The target is a periplasmic heavy metal sensor from a Saprospiraceae bacterium.

Target sequence: MLARIIFCMTMGVAFISTWAQDTKDPGDPLQEYLLPPEFIIEHQKAIDLSDGQKESIREVVKTAQSTFYDLQWYLKEQMDQFTSLLAAESVDEVKALQQLDKVLGIETKIKKAQMTLMIRVKNTLTPAQQKKLKEIRAGS

Starting binder sequence: DEENEEEIEDAADYYFQIMNGGDASPDGLSSDIRDILPIFQNKYFDYLYYYLDQDIDYDDIIEDVVEEAEEKNPEYSDKYDIEELVKMILKRMR

Co-folded model of the target and the binder:
């Protein structure tokens, strides 16, 4: 019930979150340009990451870890408050929509933090290293 | 249980999408799953930080997440296959 309500509310902003559609079309256009940090780290020997690059990536990952921990905890708290408002037999529309704005704002911050992480990690790599990672992914 | 298995898959899809800049909504995720996902994220980043000079041991990540989730709420392992959740996320992230 709650999942359907949130889904309907978000369709008007051109963001459609249907688990069936997303799983049927796993291609993400952003993956063409950005690689997950996990993929880069898994192949660090194949691309010959330097010690300086590893140190830079550690700092970026540590910063991201702190940011995601705080945001994920805040998201859980605000989602719990949102569901509590919707569970009432008579829903306060003004309060519910204000709480929805808070939830959407936190999700935006999480997406930006993840984007920042991927951009910063990519920028530590040389063009040759990036090309090799794309070749490894294409050959997998 | 088929409903819990579907919830785990939805959680893994949500985590992958939000962490990779895709469209995702938290709808359909229980409060319990929202407790477990940050545990995974924190442990996973710890392993990324410490294991940049070494091969990542994904079995250690799984074990640590299960242990911390059980410490937070012993019922989580009874309600959810946390190991399978972590495996699904790791598979999608690789």
């Amino acid at each position: 019930m709650l999942a359907r309500i949130i889904f309907c509310m978000t369709m008007g902003v051109a963001f459609i979150s249907t688990w069936a559609q997303d799983t049927k079309d796993p291609g993400d256009p952003l993956q063409e340009y950005l690689l997950p940090p996990e993929f880069i780290i898994e192949h660090q020997k194949a691309i010959d990451l330097s010690d300086g690059q590893k140190e830079s990536i550690r700092e970026v990952v540590k910063t991201a870890q702190s940011t995601f921990y705080d945001l994920q905890w805040y998201l859980k708290e605000q989602m719990d408050q949102f569901t509590s408002l919707l569970a009432a037999e008579s829903v306060d529309e003004v309060k519910a929509l204000q709480q929805l704005d808070k939830v959407l704002g936190i999700e935006t911050k999480i997406k930006k933090a993840q984007m920042t992480l991927m951009i910063r990690v990519k920028n530590t790599l040389t063009p040759a290293q990036q090309k090799k990672l794309k070749e490894i992914r294409a050959g997998s | 249980d088929e409903e819990n298995e579907e919830e785990i898959e939805d959680a893994a899809d949500y985590y992958f999408q939000i962490m990779n800049g895709g469209d995702a909504s938290p709808d359909g995720l229980s409060s319990d799953i929202r407790d477990i996902l940050p545990i995974f994220q924190n442990k996973y980043f710890d392993y990324l930080y410490y294991y940049l000079d070494q091969d990542i041991d994904y079995d250690d990540i799984i074990e640590d997440v299960v242990e911390e989730a059980e410490e937070k709420n012993p019922e989580y392992s009874d309600k959810y296959d946390i190991e399978e959740l972590v495996k699904m996320i790791l598979k999608r992230m690789r």

All structures here were modeled, and the effects on binding are estimates that no experiment has tested.

In the Pro38Ile mutant, the predicted bond with the target was stronger than in the starting binder, which could not be placed reliably on the target. The new isoleucine, in the binder's second helix, lay against the target's Tyr69, Gln72 and Trp73. Proline lacks the backbone hydrogen that a helix needs, so the swap may have both steadied the helix and supplied a greasy side chain for those aromatic rings. This mutant became the parent sequence.

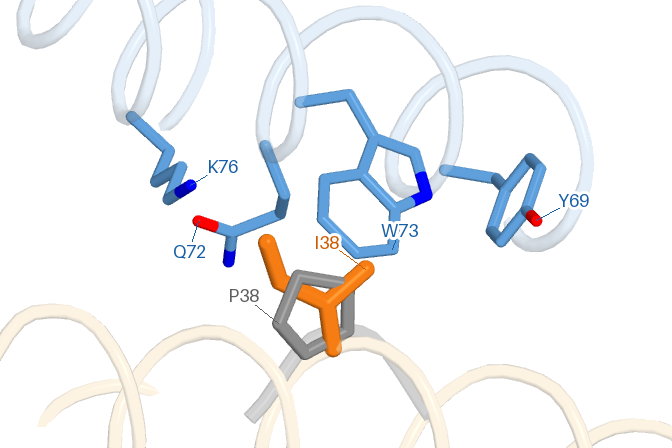
Pro38Ile with the target's Tyr69, Gln72, Trp73 and Lys76, showing the old side chain in gray, the new in orange and target residues in blue. Here and below, any dashes link polar atoms that lie close in one sampled model; some don't hold up in repeat predictions, and the text doesn't count them.

It would seem that Phe45Leu + Asp46Gln left predicted affinity lower, and the pair was dropped. In the second helix, Phe45 had covered the target's Val61, Ala64, Gln65, Phe68 and Leu117; the smaller leucine missed Ala64 and Leu117. Glutamine only rested against the target's Gln65, where Asp46 had made a hydrogen bond. The binder shifted, and its Asn42 also lost a hydrogen bond to Gln65. Either swap could have been responsible.

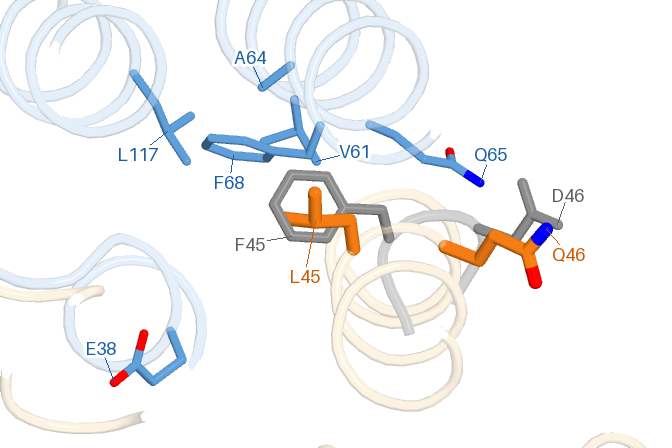
Phe45Leu + Asp46Gln near the target's Val61, Ala64, Gln65, Phe68 and Leu117.

Gly21Phe appeared to have little effect on modeled binding, so the parent sequence stayed. This loop glycine had made a backbone hydrogen bond with the target's Lys111. Phenylalanine instead nestled among the target's Leu30, Lys111, Gln114, Met115 and Met118, but the binder moved and its Tyr51 lost contacts. The gains and losses may have canceled.

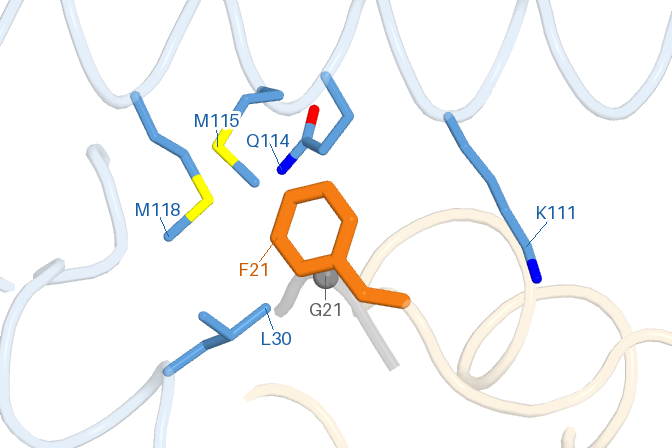
Gly21Phe with the target's Leu30, Lys111, Gln114, Met115 and Met118.

In the Asp23Met + Asp55Glu mutant, computed binding was about as strong as in the parent sequence, which was retained. Both positions lay in loops. Methionine met the target's Trp19, where Asp23 had only grazed Arg4, while the longer Glu55 failed to preserve a salt bridge to the target's Lys45. The swaps may have offset each other, or neither mattered much.

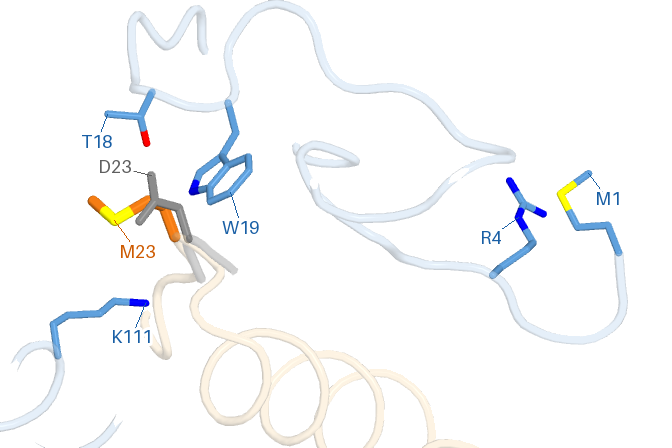
Asp23Met near the target's Arg4 and Trp19.

Asn20Gln seemed to leave predicted affinity about where it was and was not kept. In the first helix, asparagine had brushed the target's Gln31, Pro36 and Met118. The longer glutamine hydrogen-bonded to Gln31 as the binder shifted. Polar groups give up bonds to water when they pair, which may explain why this brought no clear benefit.

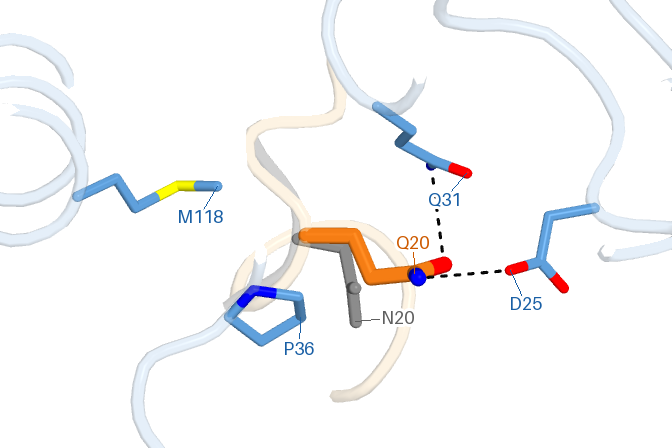
Asn20Gln with the target's Gln31, Pro36 and Met118.

Gln41Tyr + Lys72Gln appeared to impair predicted binding severely, and the pair was discarded. Gln41, in the second helix, had leaned on the target's Phe68, and Lys72, in the third, on its Trp73. After the swaps, the binder had no dependable placement. A bulky tyrosine may have crowded the interface, though its effect could not be separated from the loss of lysine.

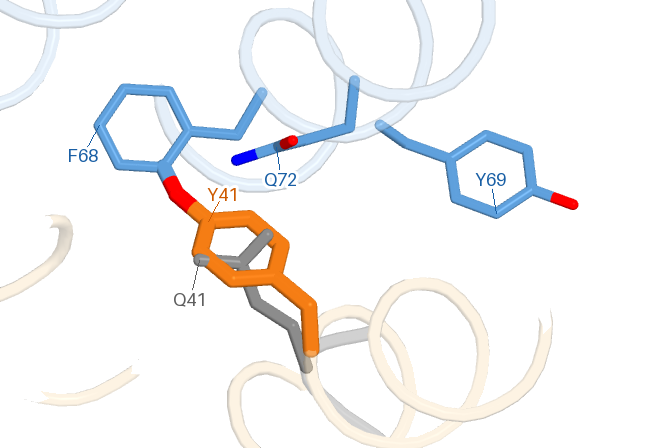
Gln41Tyr near the target's Phe68, Tyr69 and Gln72.

In the Gln17Ser mutant, the modeled bond with the target was roughly as strong as in the parent sequence, which remained in place. The binder moved somewhat, but neither side chain at this first-helix position held a lasting contact with the target, so shortening it probably had little to disturb.

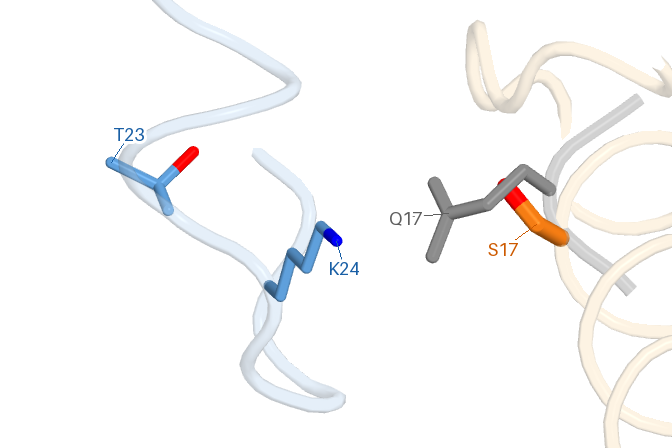
Gln17Ser with the target's Thr23 and Lys24.

It would seem that Arg34Gln + Lys72Leu left computed affinity essentially unchanged, and neither swap was kept. Arg34, in the second helix, had formed a salt bridge with the target's Asp80, whereas neutral glutamine only skimmed Lys76. Leucine retained little of Lys72's contact with the target's Trp73. The binder shifted, and those interactions seemed dispensable in this setting.

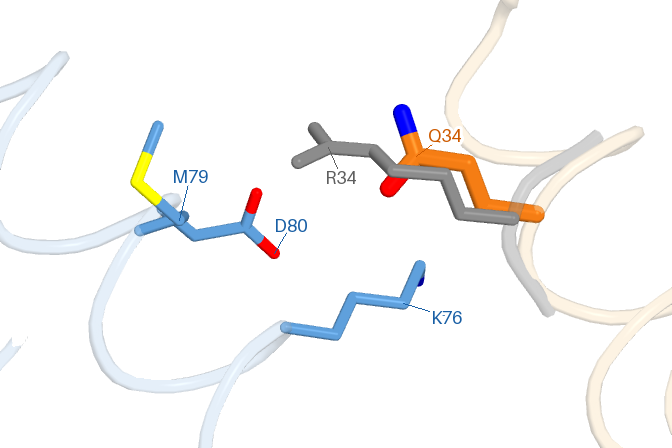
Arg34Gln with the target's Lys76, Met79 and Asp80.

Asp27Val + Gln41Thr appeared to improve predicted binding, making this the parent sequence. The loop valine lightly touched the target's Met79, where aspartate had held no contact. Threonine kept the contact with the target's Phe68 and added packing and a hydrogen bond with Gln72. As the binder resettled, its Tyr14 hydrogen-bonded to the target's Glu107 and its Ile18 met Glu107 and Ile110, while its Asp35 and Lys72 left Trp73. The compact threonine may have allowed a better fit, but neither swap was tried alone.

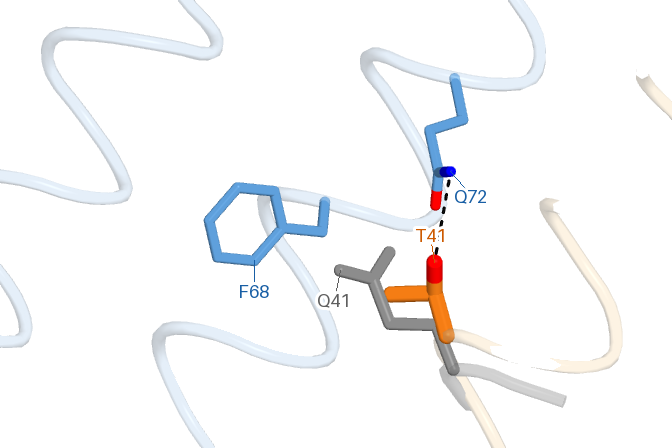
Gln41Thr with the target's Phe68 and Gln72.

In the Ser25Leu mutant, predicted binding was weaker than in the parent sequence, so serine stayed. This loop residue had been in faint contact with the target's Glu107, and leucine merely grazed Ile6 and Thr10. Contacts appeared elsewhere, including a salt bridge from the binder's Asp55 to the target's Lys45, so the contacts did not explain the decline.

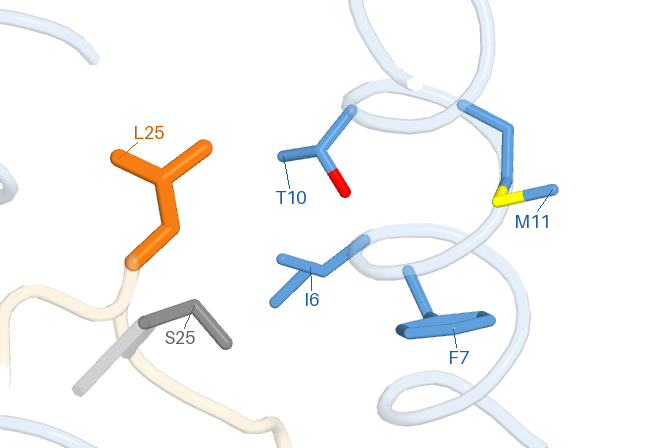
Ser25Leu near the target's Ile6 and Thr10.

Leu52Gln seemed to leave modeled affinity far lower and was rejected. Late in the second helix, leucine had fitted against the target's Ile41, Ile57 and Arg58. Glutamine lay by the target's Gln44 and Lys45 instead, with the binder in a different pose. A polar amide is poorly suited to a patch of isoleucines, suggesting that Leu52 had been a hydrophobic anchor.

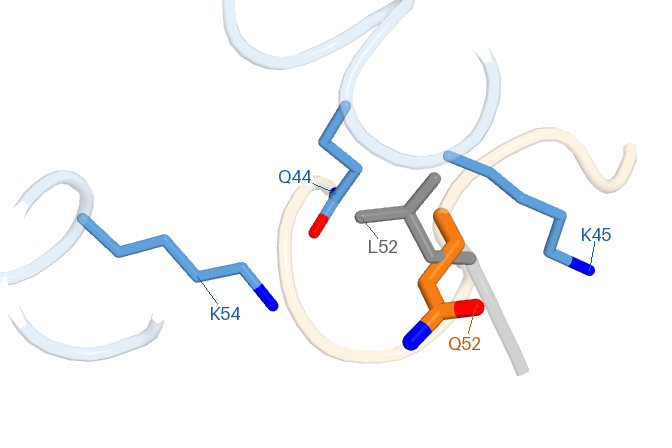
Leu52Gln with the target's Gln44, Lys45 and Lys54, the old binder laid onto the new pose.

Arg34Asp appeared to impair computed binding, and arginine was retained. In this parent sequence, Arg34 stretched along the target's Lys76 and Met79. The short aspartate reached only Lys76, and the binder shifted, separating its Ile18 from the target's Lys111. Lost reach may have contributed, as may a negative charge placed near the target's Asp80.

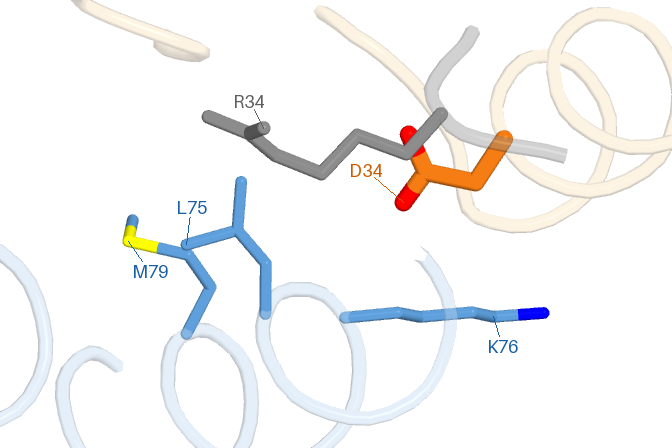
Arg34Asp with the target's Leu75, Lys76 and Met79.

In the Pro26Phe + Arg34Gln mutant, the predicted bond was weaker than in the parent sequence, and both swaps were dropped. The loop proline had rested on the target's Leu104, while phenylalanine only brushed Leu75 and Ile110. Gln34 kept the target's Lys76 but lost Met79. Since Arg34Gln had been tolerated earlier, losing the rigid proline was a plausible cause, although that comparison involved a different parent sequence and partner swap.

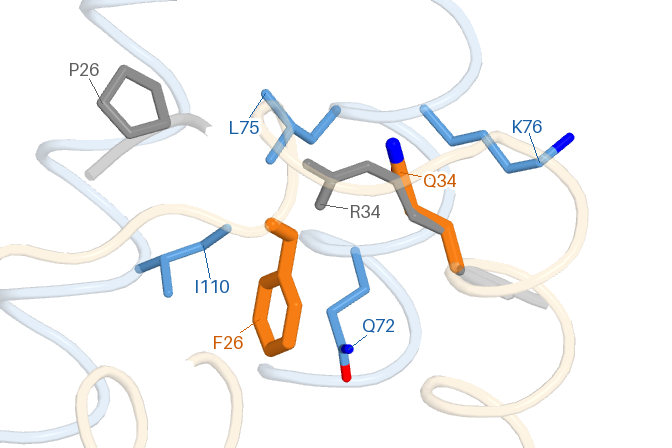
Pro26Phe + Arg34Gln with the target's Gln72, Leu75, Lys76 and Ile110, the old binder laid onto the new pose.

It would seem that Asp23Asn + Asp35Glu left predicted affinity higher, and the pair entered the parent sequence. Loop position 23 lost its charge but stayed in light contact with the target's Lys111. In the second helix, the longer Glu35 lay against the target's Trp73 as well as Lys76, though without aspartate's salt bridge to that lysine. Added reach or glutamate's greater liking for helices may have helped, but the credit belonged to the pair.

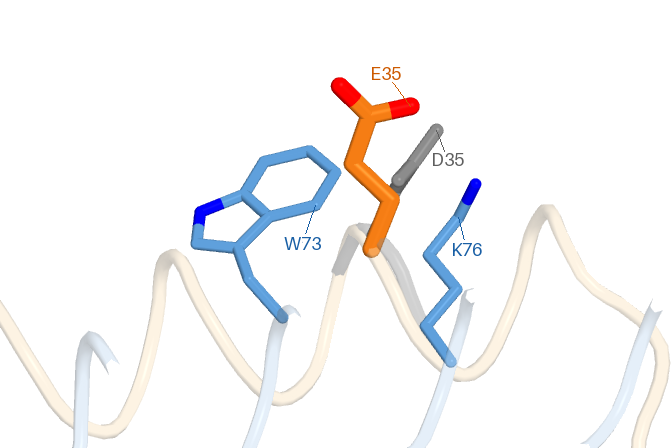
Asp35Glu with the target's Trp73 and Lys76.

Lys72Ile appeared to impair modeled binding, so lysine stayed. Neither residue at this third-helix position kept any regular contact with the target, and the interface offered no explanation. One possibility is that the branched, greasy isoleucine suited the binder's own fold less well.

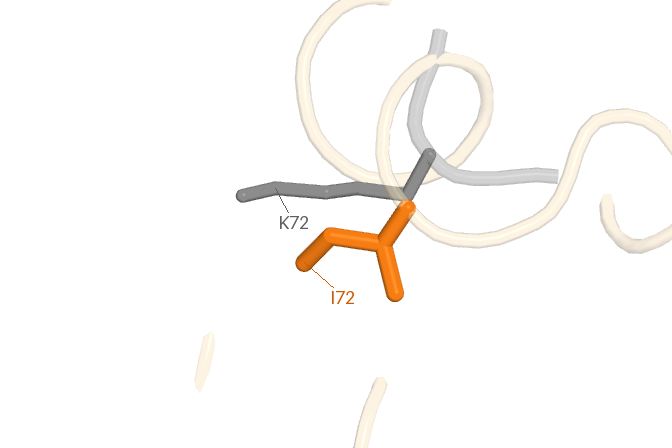
Lys72Ile, with no target residue close enough to be drawn.

In the Asn20Gln + Ala24Gly mutant, computed binding was weaker than in the parent sequence, which was kept. Glutamine again hydrogen-bonded to the target's Gln31, while loop position 24 still just touched Glu107. Elsewhere, the binder gained contacts with the target's Gln114 and Met79, but its Tyr14 lost packing with Glu107 and its Arg94 lost a salt bridge to Glu42. Asn20Gln alone had been neutral in an earlier parent sequence, hinting that glycine loosened the loop.

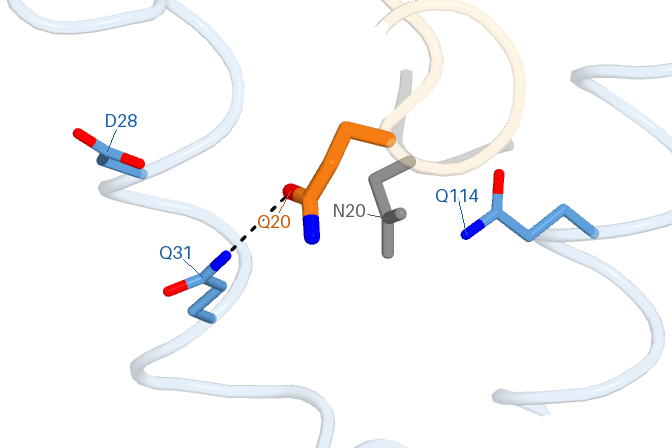
Asn20Gln with the target's Asp28, Gln31 and Gln114.

Tyr51Ala seemed to leave predicted affinity higher and was carried into the parent sequence. This second-helix tyrosine had pressed against the target's Ile41 and Glu42. Alanine gave up those contacts but preserved the backbone hydrogen bond with the target's Gln44, and the binder's Leu48 gained contact with Pro37. Removing the large ring may have let the helix sit more snugly, and alanine also favors helices.

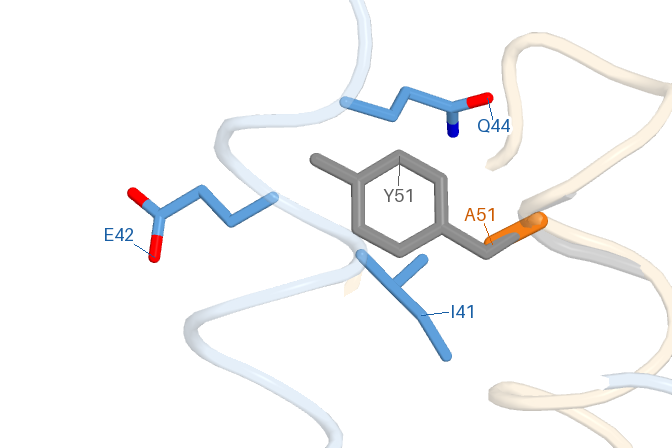
Tyr51Ala with the target's Ile41, Glu42 and Gln44.

Tyr58Ser appeared to have no real effect on modeled binding and was not adopted. In the third helix, serine hydrogen-bonded to the target's Glu38, which tyrosine had only skimmed. The binder's Tyr47 also bonded to Glu38, and its Val27 settled against the target's Met79. As with Asn20Gln, extra hydrogen bonding did not guarantee a predicted gain.

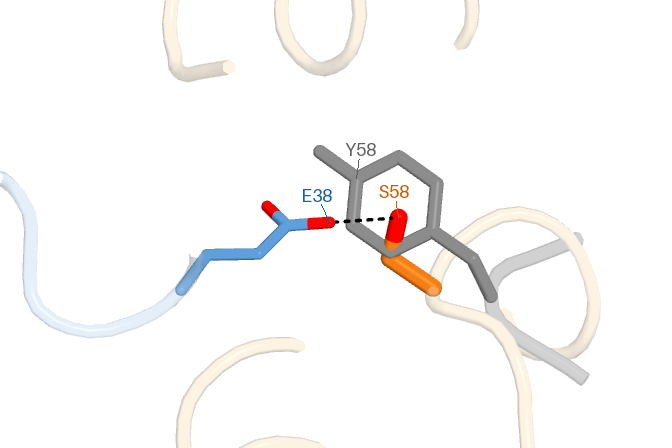
Tyr58Ser with the target's Glu38.

In the Ile18Val + Met93Leu mutant, the predicted bond was weaker than in the parent sequence, and the pair was set aside. In the first helix, Ile18 had spanned the target's Glu107, Ile110 and Lys111; valine, one carbon smaller, retained only Ile110. Position 93, in the last helix, made only glancing contact near the target's Glu38 either way. The lost packing at position 18 was the likelier cause, though it was not isolated.

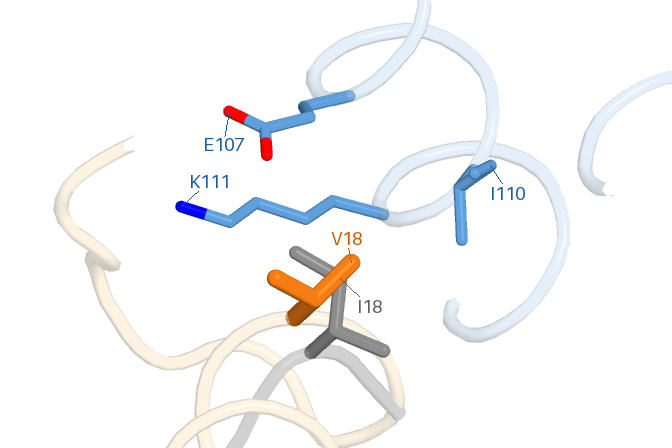
Ile18Val with the target's Glu107, Ile110 and Lys111.

The best design overall was therefore the Tyr51Ala mutant, which also carried Asp23Asn + Asp27Val + Asp35Glu + Pro38Ile + Gln41Thr. Its predicted binding was far better than that of the starting binder, and its interface was modeled with confidence.

Final binder sequence: DEENEEEIEDAADYYFQIMNGGNASPVGLSSDIREILIIFTNKYFDYLYYALDQDIDYDDIIEDVVEEAEEKNPEYSDKYDIEELVKMILKRMR

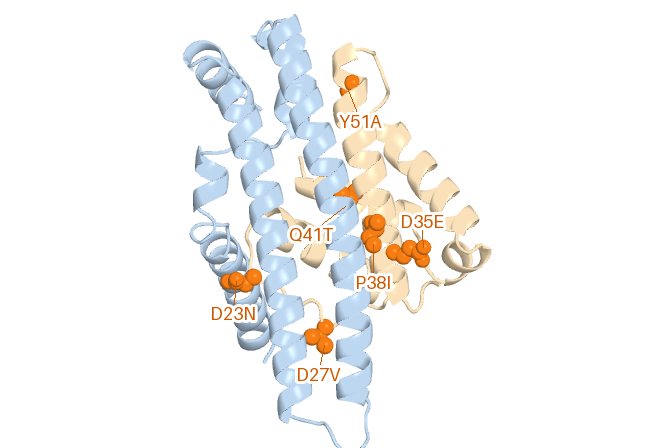
The whole final complex, with the target in pale blue, the binder in pale orange and side chains that differ from the start as orange spheres.

For this target, the predictions favored a binder whose second helix laid hydrophobic side chains along the target's helices. The binder's Ile38 sat against the target's Tyr69, Gln72, Trp73 and Lys76, the large ring of Phe45 covered the patch from Val61 to Phe68 together with Leu117, Leu48 met Pro37, Ile41 and Val61, and Leu52 fitted against Ile41 and Ile57. From the first helix, Ile18 added packing around the target's Ile110, and Met19 reached its Phe68 and Gln114.

Polar residues bordered this strip. The favored design had a compact threonine at binder position 41 bonding to the target's Gln72, Asn42 and Asp46 bonding to Gln65, and long side chains at 34 and 35 reaching Met79 and Trp73. The binder's Tyr14 paired with the target's Glu107, Ser31 with Lys76 and Asp80, Tyr44 with Glu38, and Asp53 with Arg58. At position 51, a small alanine was preferred to tyrosine.

The predictions argued most clearly against proline at binder position 38 and polar glutamine at 52, and also against aspartate at 34, leucine at 25 and isoleucine at 72. On the less certain evidence of paired swaps, they disfavored smaller side chains at 18 and 45, a bulky ring at 26 or 41, and glycine at 24.